# Designing an antibody Fv against a nuclear transport factor 2 family protein

The target is a nuclear transport factor 2 family protein from Paenibacillus.

Target sequence: MVDVQLFLRRYNEVWNEPDAERRRRRIAELWTEEGAHYMETNAFVGHVAIEDRIRSTYERYVGTGEYIFEIDSSFNYHHDAVRLRWFMVPQSGGNVVAAGTVFILLDQYGRIQTDYQFSDAI

Starting Fv, with VH and VL each numbered sequentially: VH: EVQLVESGGGLVQPGGSLRLSCATSGFTFSKSWMSWVRQAPGKGLVWIGEVKPDGGKTNYTPSLKDQFTISRDNAKNTLYLQMNSLRAEDTAVYYCTRNDIGNRKPGGNLFDYWGQGTLVTVSS VL: DIQMTQSPSSLSASVGDRVTITCRASQDIFKALNWYQQKPGKAPKLLIYYASSLESGVPSRFSGSGSGTDFTFTISSLQPEDIATYYCQQGLSRNTTFGQGTKLEIK

Modelled complex:
């Protein structure tokens, strides 16, 4: 059985990881080799593309010291699918600046086959 | 009921200084981010800056940061704006504003309550 | 800084008309876009936050949409009391910025 809470913690951590080598290693642990990360307007397939996507997002929002990504403590999980809410939060405090949903399809080993990121709060 | 009441506006000569106050009530002031926003006659809204709930950090519009200082007194539930080296272009209505402290309402830096404003006129 | 550009700068419409105002951000702001109404001689009032969420007590004829860089504010059926200047504002950065405003008049 997949430890979904541990999975979600690791998923959240990768978006906030400052070290490039550790980030790359965590992505390889989280996504299958042919894993796909979908945004509303873009698709990122395979570890290299996913690394580039996560790195650029980190550099733009987290590495500046301005924001951090958080996930909601509540989530839904059944049939190897996870639905969670994410927040982009100012590191200095205050209201969340962005929120949305991620829908994740896991393989039999608990790795991401596909995840779909949506920008809207649900 | 949330209330924000600005005071301290008036006529001041160029190069002068003025300190505005904003008295607040009806919410937990010490847990709210507070901002100042100004509006020159016939012009749009310009954010001046903000102060963190505990008073430990302020942020300003870059062009204004050497001229204006925002502070707060949580014991008195009062927000302040110190304005120095005033010029004619600083003539405006100055608004005290609150950023929402509720259930992490998305929208980031937003202003859910506004005072009535206080007019500052910089004229020789 | 994130620049916010409103269009049009002013407009006139008749009671009952559908009114549309647009706001464009100079970079992706997700949905961190808020709309304010300022009636003549009054302080601004928050109408819409996070692009499309209505603030409590705001009439349902007001709506907002958009994400990323392009946002729309709509009054479905203009009323006489809607005479105001409308402002968009990006809430993404600590250094928040407003659009220049759209003055709405009734014919």
């Amino acid at each position: 059985m997949v430890d979904v809470q541990l999975f979600l913690r690791r998923y959240n951590e990768v978006w906030n990881e400052p070290d490039a080598e550790r980030r790359r290693r965590r992505i390889a642990e989280l996504w299958t080799e042919e894993g796909a990360h979908y945004m509303e307007t873009n698709a990122f397939v395979g570890h290299v593309a996913i690394e580039d996507r996560i790195r650029s997002t980190y550099e733009r929002y987290v590495g500046t010291g301005e924001y951090i990504f958080e996930i909601d403590s509540s989530f839904n999980y059944h049939h190897d699918a996870v639905r969670l809410r994410w927040f982009m939060v100012p590191q200095s405090g205050g209201n969340v600046v962005a929120a949305g949903t991620v829908f994740i399809l896991l393989d039999q080993y608990g790795r991401i086959q596909t995840d779909y990121q949506f920008s809207d709060a649900i | 009921e949330v209330q924000l009441v600005e005071s301290g506006g008036g006529l001041v000569q160029p190069g002068g200084s003025l300190r505005l106050s904003c008295a607040t009530s009806g919410f937990t002031f010490s847990k709210s981010w507070m901002s100042w926003v100004r509006q020159a006659p016939g012009k749009g809204l310009v954010w001046i800056g903000e102060v963190k709930p505990d008073g430990g950090k302020t942020n300003y519009t870059p062009s204004l940061k050497d001229q204006f200082t925002i502070s707060r007194d949580n014991a008195k539930n009062t927000l302040y704006l110190q304005m120095n080296s005033l010029r004619a272009e600083d003539t405006a209505v100055y608004y005290c504003t609150r950023n929402d402290i509720g259930n992490r309402k998305p929208g980031g830096n937003l202003f859910d309550y506004w005072g009535q404003g206080t007019l500052v006129t910089v004229s020789s | 800084d994130i620049q916010m550009t409103q269009s049009p700068s002013s407009l006139s419409a008749s009671v009952g008309d559908r009114v549309t105002i647009t706001c464009r951000a100079s970079q992706d702001i997700f949905k961190a876009l808020n709309w304010y109404q300022q009636k003549p001689g009054k302080a601004p009032k928050l109408l819409i936050y996070y692009a499309s969420s209505l603030e409590s007590g705001v009439p349902s004829r007001f709506s907002g949409s958009g994400s990323g860089t392009d946002f729309t504010f709509t009054i479905s059926s203009l009323q006489p009391e809607d005479i105001a200047t409308y402002y968009c504002q990006q809430g993404l950065s600590r250094n928040t910025t407003f659009g220049q405003g759209t003055k709405l008049e009734i014919k």

All structures and binding effects here are computed predictions, so experiments might tell a different story.

## CDR-H3 and CDR-L2

Problem: Compare the starting design, our first template, with a variant that mutates VH glycine 107 to serine in CDR-H3. Which binds more tightly?

Solution: The template does, by a wide predicted margin. VH Gly107 makes a backbone-to-backbone hydrogen bond with Val96 in a target loop, whereas the variant has no reliable bound position. Serine can make the same bond, so that contact alone does not explain the loss.

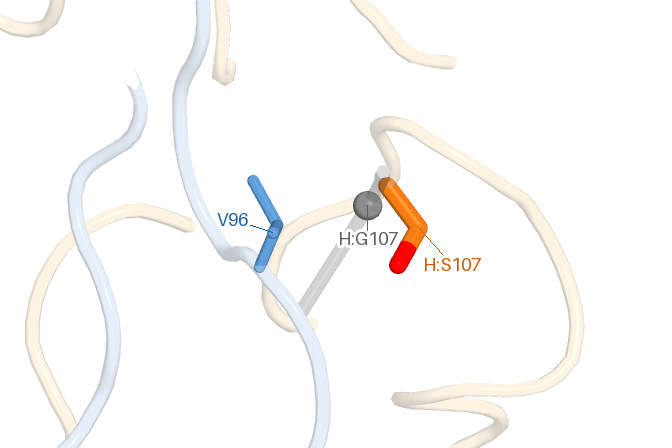
VH glycine 107 to serine beside target Val96, with the old side chain gray, the new one orange and the target blue. Throughout, dashed lines are the polar contacts of just the one model drawn; a bond that most other predictions lack is treated as absent in the text.

Problem: Does mutating VL tyrosine 50 to phenylalanine, in CDR-L2, help or harm binding?

Solution: It is predicted to help, and this variant becomes the template. VL Tyr50 rests against target Ala98 and hydrogen-bonds to the backbone of Ala99. Phenylalanine keeps the packing and gives up the bond. Elsewhere, VH Lys105 gains a backbone hydrogen bond with target Val96, and VH Trp33 loses contact with target Gly94. Against this nonpolar stretch of strand, the ring seems to matter more than the hydroxyl.

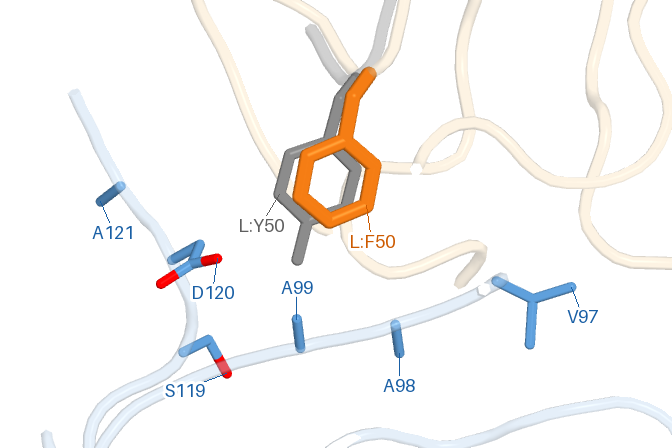
VL tyrosine 50 to phenylalanine, with target Val97, Ala98, Ala99 and Ala121.

## Around the target's loop and neighboring strands

Problem: A variant mutates VH isoleucine 101 to threonine, arginine 104 to glutamine and glycine 107 to leucine, plus VL phenylalanine 30 to tryptophan. Could this cost the binder some grip?

Solution: Yes, the predicted grip loosens greatly. In the template, VH Arg104 forms a salt bridge with target Glu70, VH Ile101 grazes target Asn95, and VL Phe30 nestles against target Tyr61, Met88 and Ala98. No convincing complex emerges for the variant. Added bulk at VH 107 or VL 30 may be responsible, but the four mutations cannot be separated.

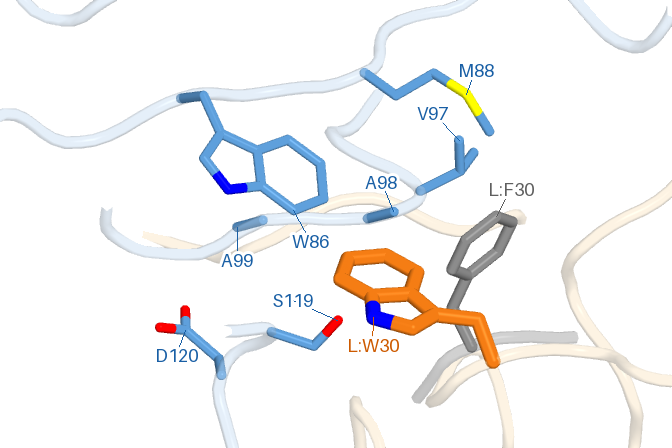
VL phenylalanine 30 to tryptophan, overlaid on the template's pose near target Trp86, Met88 and Ala98.

Problem: With VH lysine 105 to arginine, plus VL phenylalanine 50 to leucine, leucine 92 to phenylalanine and arginine 94 to isoleucine, does the binder hold on as well as before?

Solution: No, it is predicted to hold on far less well. VL Leu92, in CDR-L3, lies against target Tyr67 and Val97 and hydrogen-bonds to Tyr67 through its backbone, while VL Arg94 only brushes the target loop. The variant alters both, removes the ring beside target Ala98 and changes CDR-H3. Its placement is uncertain, and no single mutation can be blamed.

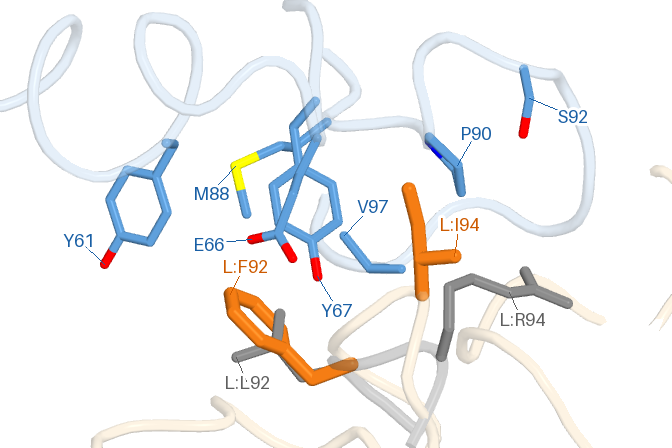
VL leucine 92 to phenylalanine and arginine 94 to isoleucine, with target Tyr67, Pro90, Ser92 and Val97.

Problem: VH tryptophan 33 to tyrosine, in CDR-H1: keep or toss?

Solution: Toss; predicted binding worsens sharply. VH Trp33 covers target Ser92 and Gly93, and with tyrosine the Fv cannot be docked with confidence. Such small residues leave the loop's backbone exposed, and tryptophan's broad double ring probably covers it better than a single ring can.

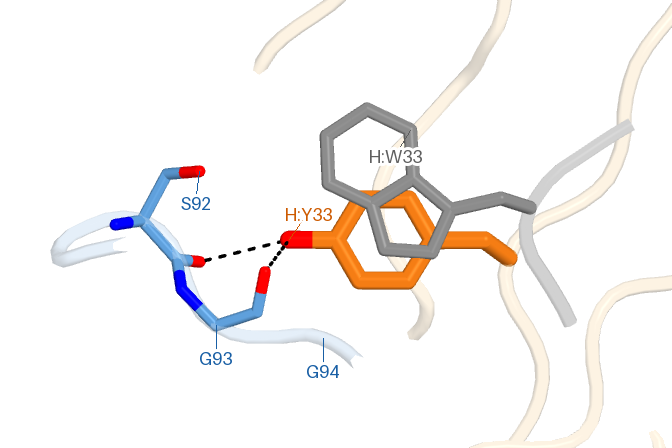
VH tryptophan 33 to tyrosine, with target Ser92, Gly93 and Gly94.

Problem: Set VH lysine 105 to isoleucine, in CDR-H3, against the template. Which binds more tightly?

Solution: The template is predicted to bind far more tightly. The backbone of VH Lys105 bonds with that of target Val96, while the variant has no dependable binding mode. Isoleucine branches close to the backbone and may disfavor the shape this loop needs.

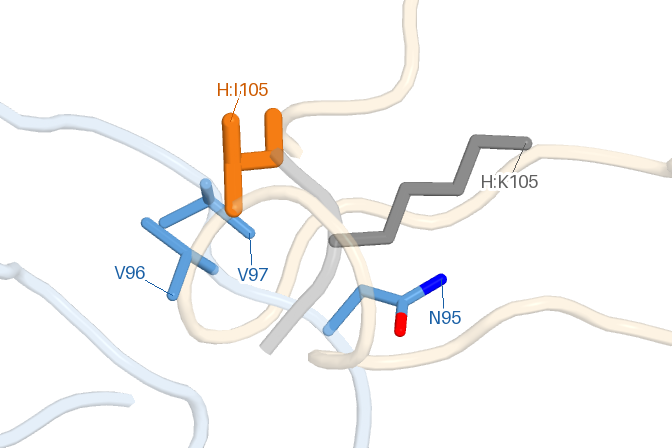
VH lysine 105 to isoleucine, overlaid on the template's pose near target Asn95, Val96 and Val97.

Problem: Take VH lysine 105 to arginine together with VL lysine 31 to arginine, glycine 91 to asparagine and serine 93 to threonine. Does the set help or harm?

Solution: It harms predicted binding severely. In the template, VH Lys105 bonds with target Val96 and VL Lys31 leans on target Asp120, while VL Gly91 and Ser93 skim target Val97 and Tyr67, respectively. Three of the swaps are conservative, yet no trustworthy complex results. The contacts do not reveal the cause.

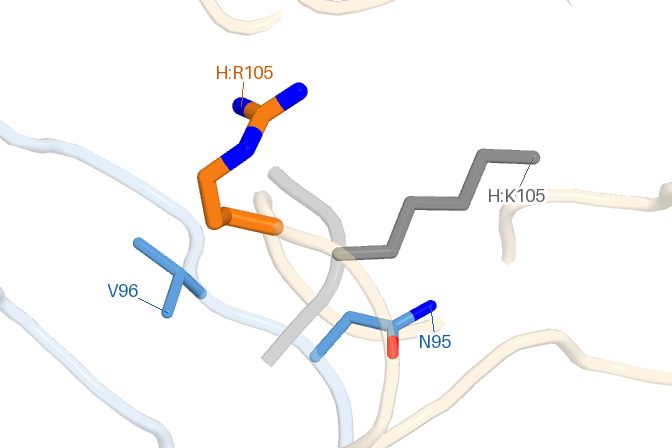
VH lysine 105 to arginine, overlaid on the template's pose near target Asn95 and Val96.

## The CDR-H3 backbone and its surroundings

Problem: Could VH glycine 108 to leucine cost the binder some of its grip?

Solution: Yes, much of the modelled grip goes. VH Gly108 uses its backbone to hydrogen-bond with both target Asn95 and Val96. The leucine variant finds no settled position, plausibly because so close an approach leaves little room for a side chain.

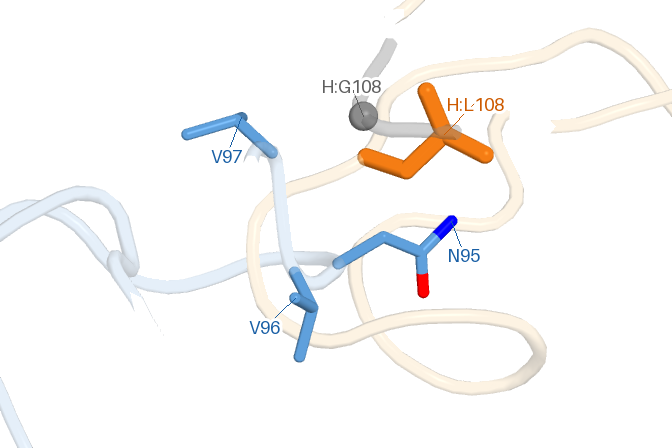
VH glycine 108 to leucine, overlaid on the template's pose near target Asn95, Val96 and Val97.

Problem: Does the VH glycine 108 to tyrosine variant hold the target as well as the template does?

Solution: No, its predicted hold is far weaker. The bonds to target Asn95 and Val96 cannot be assessed, because the complex is again uncertain. A flat ring fares like a branched chain, suggesting a need for glycine's small size or backbone freedom.

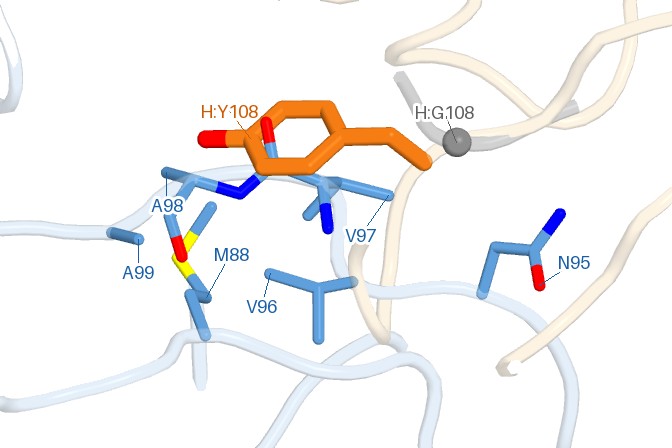
VH glycine 108 to tyrosine, overlaid on the template's pose near target Met88 and Asn95 through Ala99.

Problem: VH isoleucine 101 to threonine and glycine 107 to serine, with VL lysine 31 to methionine and serine 53 to glycine: keep or toss?

Solution: Keep; predicted binding improves, and all four mutations enter the template. VH Ser107 preserves the backbone bond with target Val96 and adds a hydrogen bond to Asn95, which VH Thr101 only grazes, as isoleucine does. VL Met31 lies against target Ala121 instead of Asp120, and VL Gly53 comes into faint contact with target Ile122.

Nearby, VH Lys105 and Pro106 now press on target Val96, and VH Trp33 regains target Gly94. VH Lys105 loses its backbone bond, and VH Arg104 loses both its salt bridge and its packing. Serine 107 does badly alone in the starting design, so its effect appears to depend on context, and no one mutation earns the credit.

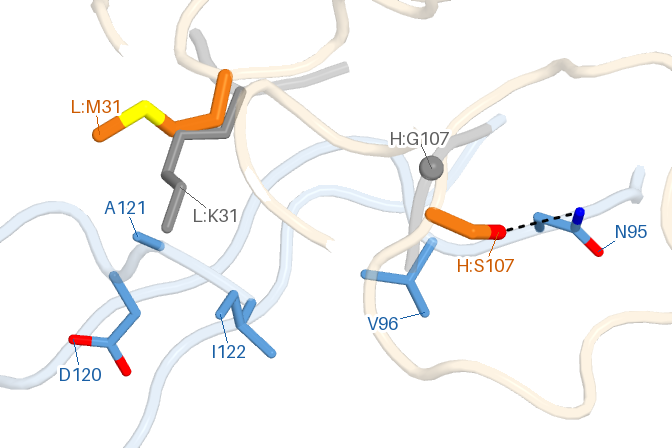
VH glycine 107 to serine and VL lysine 31 to methionine, with target Asn95, Val96, Asp120 and Ala121.

## CDR-L3, CDR-L1 and CDR-H3

Problem: Compare VL glycine 91 to leucine, in CDR-L3, with the template. Which binds more tightly?

Solution: The template, and the computed gap is large. VL Gly91 makes only glancing contact with target Val97, which hardly explains why the variant lacks a credible bound structure. Leucine may crowd the antibody's own loops.

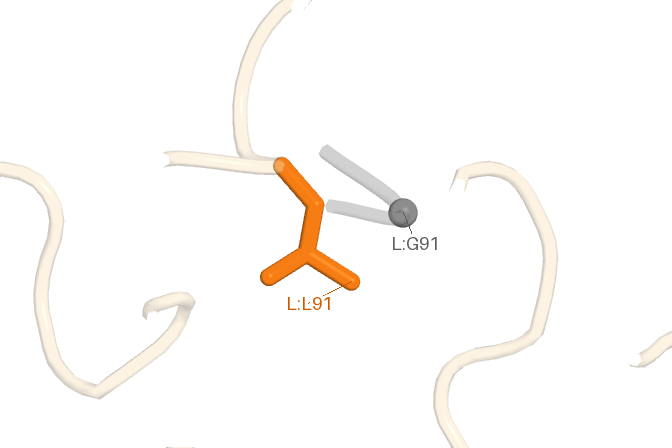
VL glycine 91 to leucine, with no target residue near enough to draw.

Problem: Put plainly, does VL methionine 31 to tyrosine, in CDR-L1, help or harm?

Solution: It helps in the prediction, and the variant becomes the template. Methionine meets only target Ala121, whereas tyrosine spans Ser119, Asp120 and Ala121. VL Phe50 also gains contact with target Ala121, though VH Pro106 leaves target Ala98. A broad ring with a polar tip probably suits this partly polar stretch.

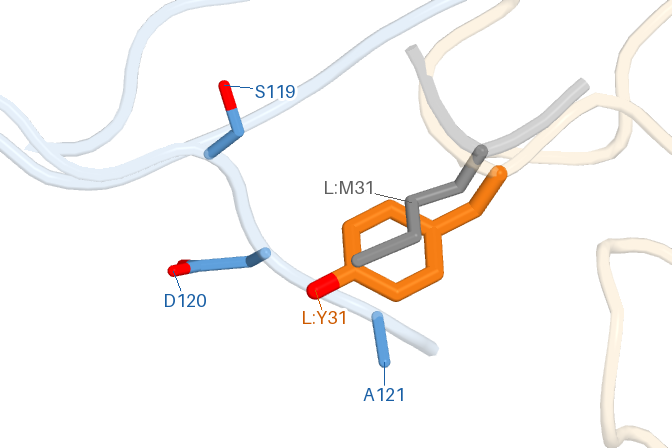
VL methionine 31 to tyrosine, with target Ser119, Asp120 and Ala121.

Problem: Could VL phenylalanine 30 to arginine, also in CDR-L1, cost the binder some grip?

Solution: Yes, the predicted grip weakens drastically. VL Phe30 occupies a hydrophobic patch formed by target Tyr61, Met88 and Ala98, and the variant cannot be placed reliably. Burying arginine's charge there would likely be costly.

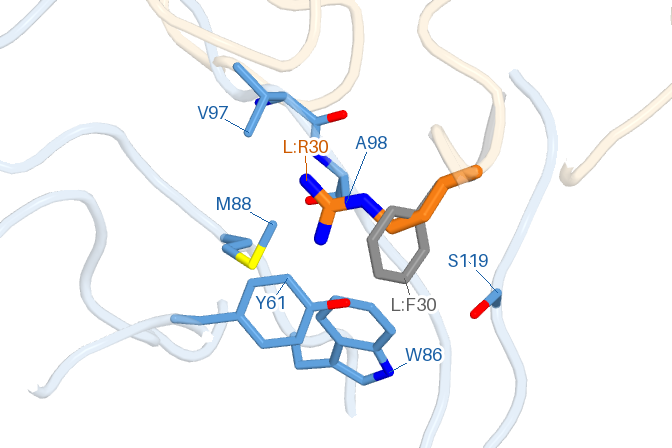
VL phenylalanine 30 to arginine, overlaid on the template's pose near target Tyr61, Met88 and Ala98.

Problem: With VH glycine 108 to alanine, does the binder still hold on as well as before?

Solution: No, it is expected to hold on much less well. VH Ala108 retains the backbone bonds to target Asn95 and Val96. VH Asp100 even gains a hydrogen bond to target Asn95, and VL Leu92 reaches target Met88. However, VH Trp33 slips off target Gly94, and VL Phe50 off target Val97. These trades do not clearly explain so large a loss, though one methyl group may strain the fit.

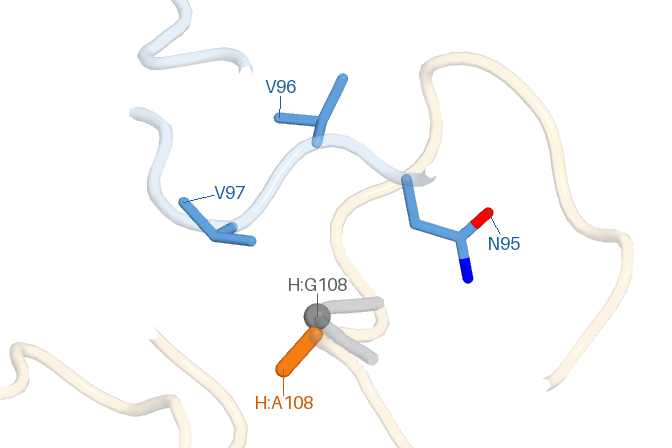
VH glycine 108 to alanine, with target Asn95, Val96 and Val97.

## The whole interface

The best design carries VH isoleucine 101 to threonine and glycine 107 to serine, plus VL lysine 31 to tyrosine, tyrosine 50 to phenylalanine and serine 53 to glycine. Its interface is modelled with confidence, and its predicted binding is far better than the starting design's.

Final sequence: VH: EVQLVESGGGLVQPGGSLRLSCATSGFTFSKSWMSWVRQAPGKGLVWIGEVKPDGGKTNYTPSLKDQFTISRDNAKNTLYLQMNSLRAEDTAVYYCTRNDTGNRKPSGNLFDYWGQGTLVTVSS VL: DIQMTQSPSSLSASVGDRVTITCRASQDIFYALNWYQQKPGKAPKLLIYFASGLESGVPSRFSGSGSGTDFTFTISSLQPEDIATYYCQQGLSRNTTFGQGTKLEIK

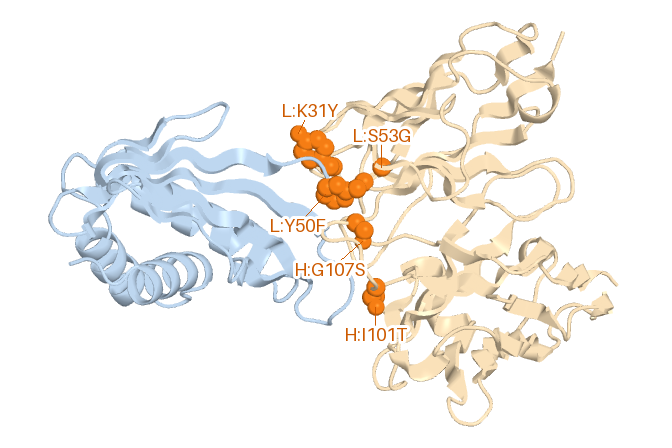
The final complex, with the target pale blue, the binder pale orange and side chains that differ from the start as orange spheres.

The predictions favor a CDR-H3 that hydrogen-bonds closely with target Asn95 and Val96. VH 108 is best left as glycine, and VH Lys105 and Pro106 supply packing. Serine at VH 107 adds a bond but is favored only alongside other mutations. The salt bridge to target Glu70 appears dispensable.

Around this core, the predictions favor aromatic side chains: VH Trp33 over target Ser92 through Gly94, VL Phe30 in the hydrophobic patch, VL Tyr31 along target Ser119 through Ala121, and VL Phe50 against target Val97, Ala121 and Ile122. VL Leu92 adds nonpolar contact with target Val97 and a backbone bond to Tyr67. The changes to avoid are added bulk at VH 108 or VL 91, isoleucine at VH 105, a smaller ring at VH 33 and a positive charge at VL 30.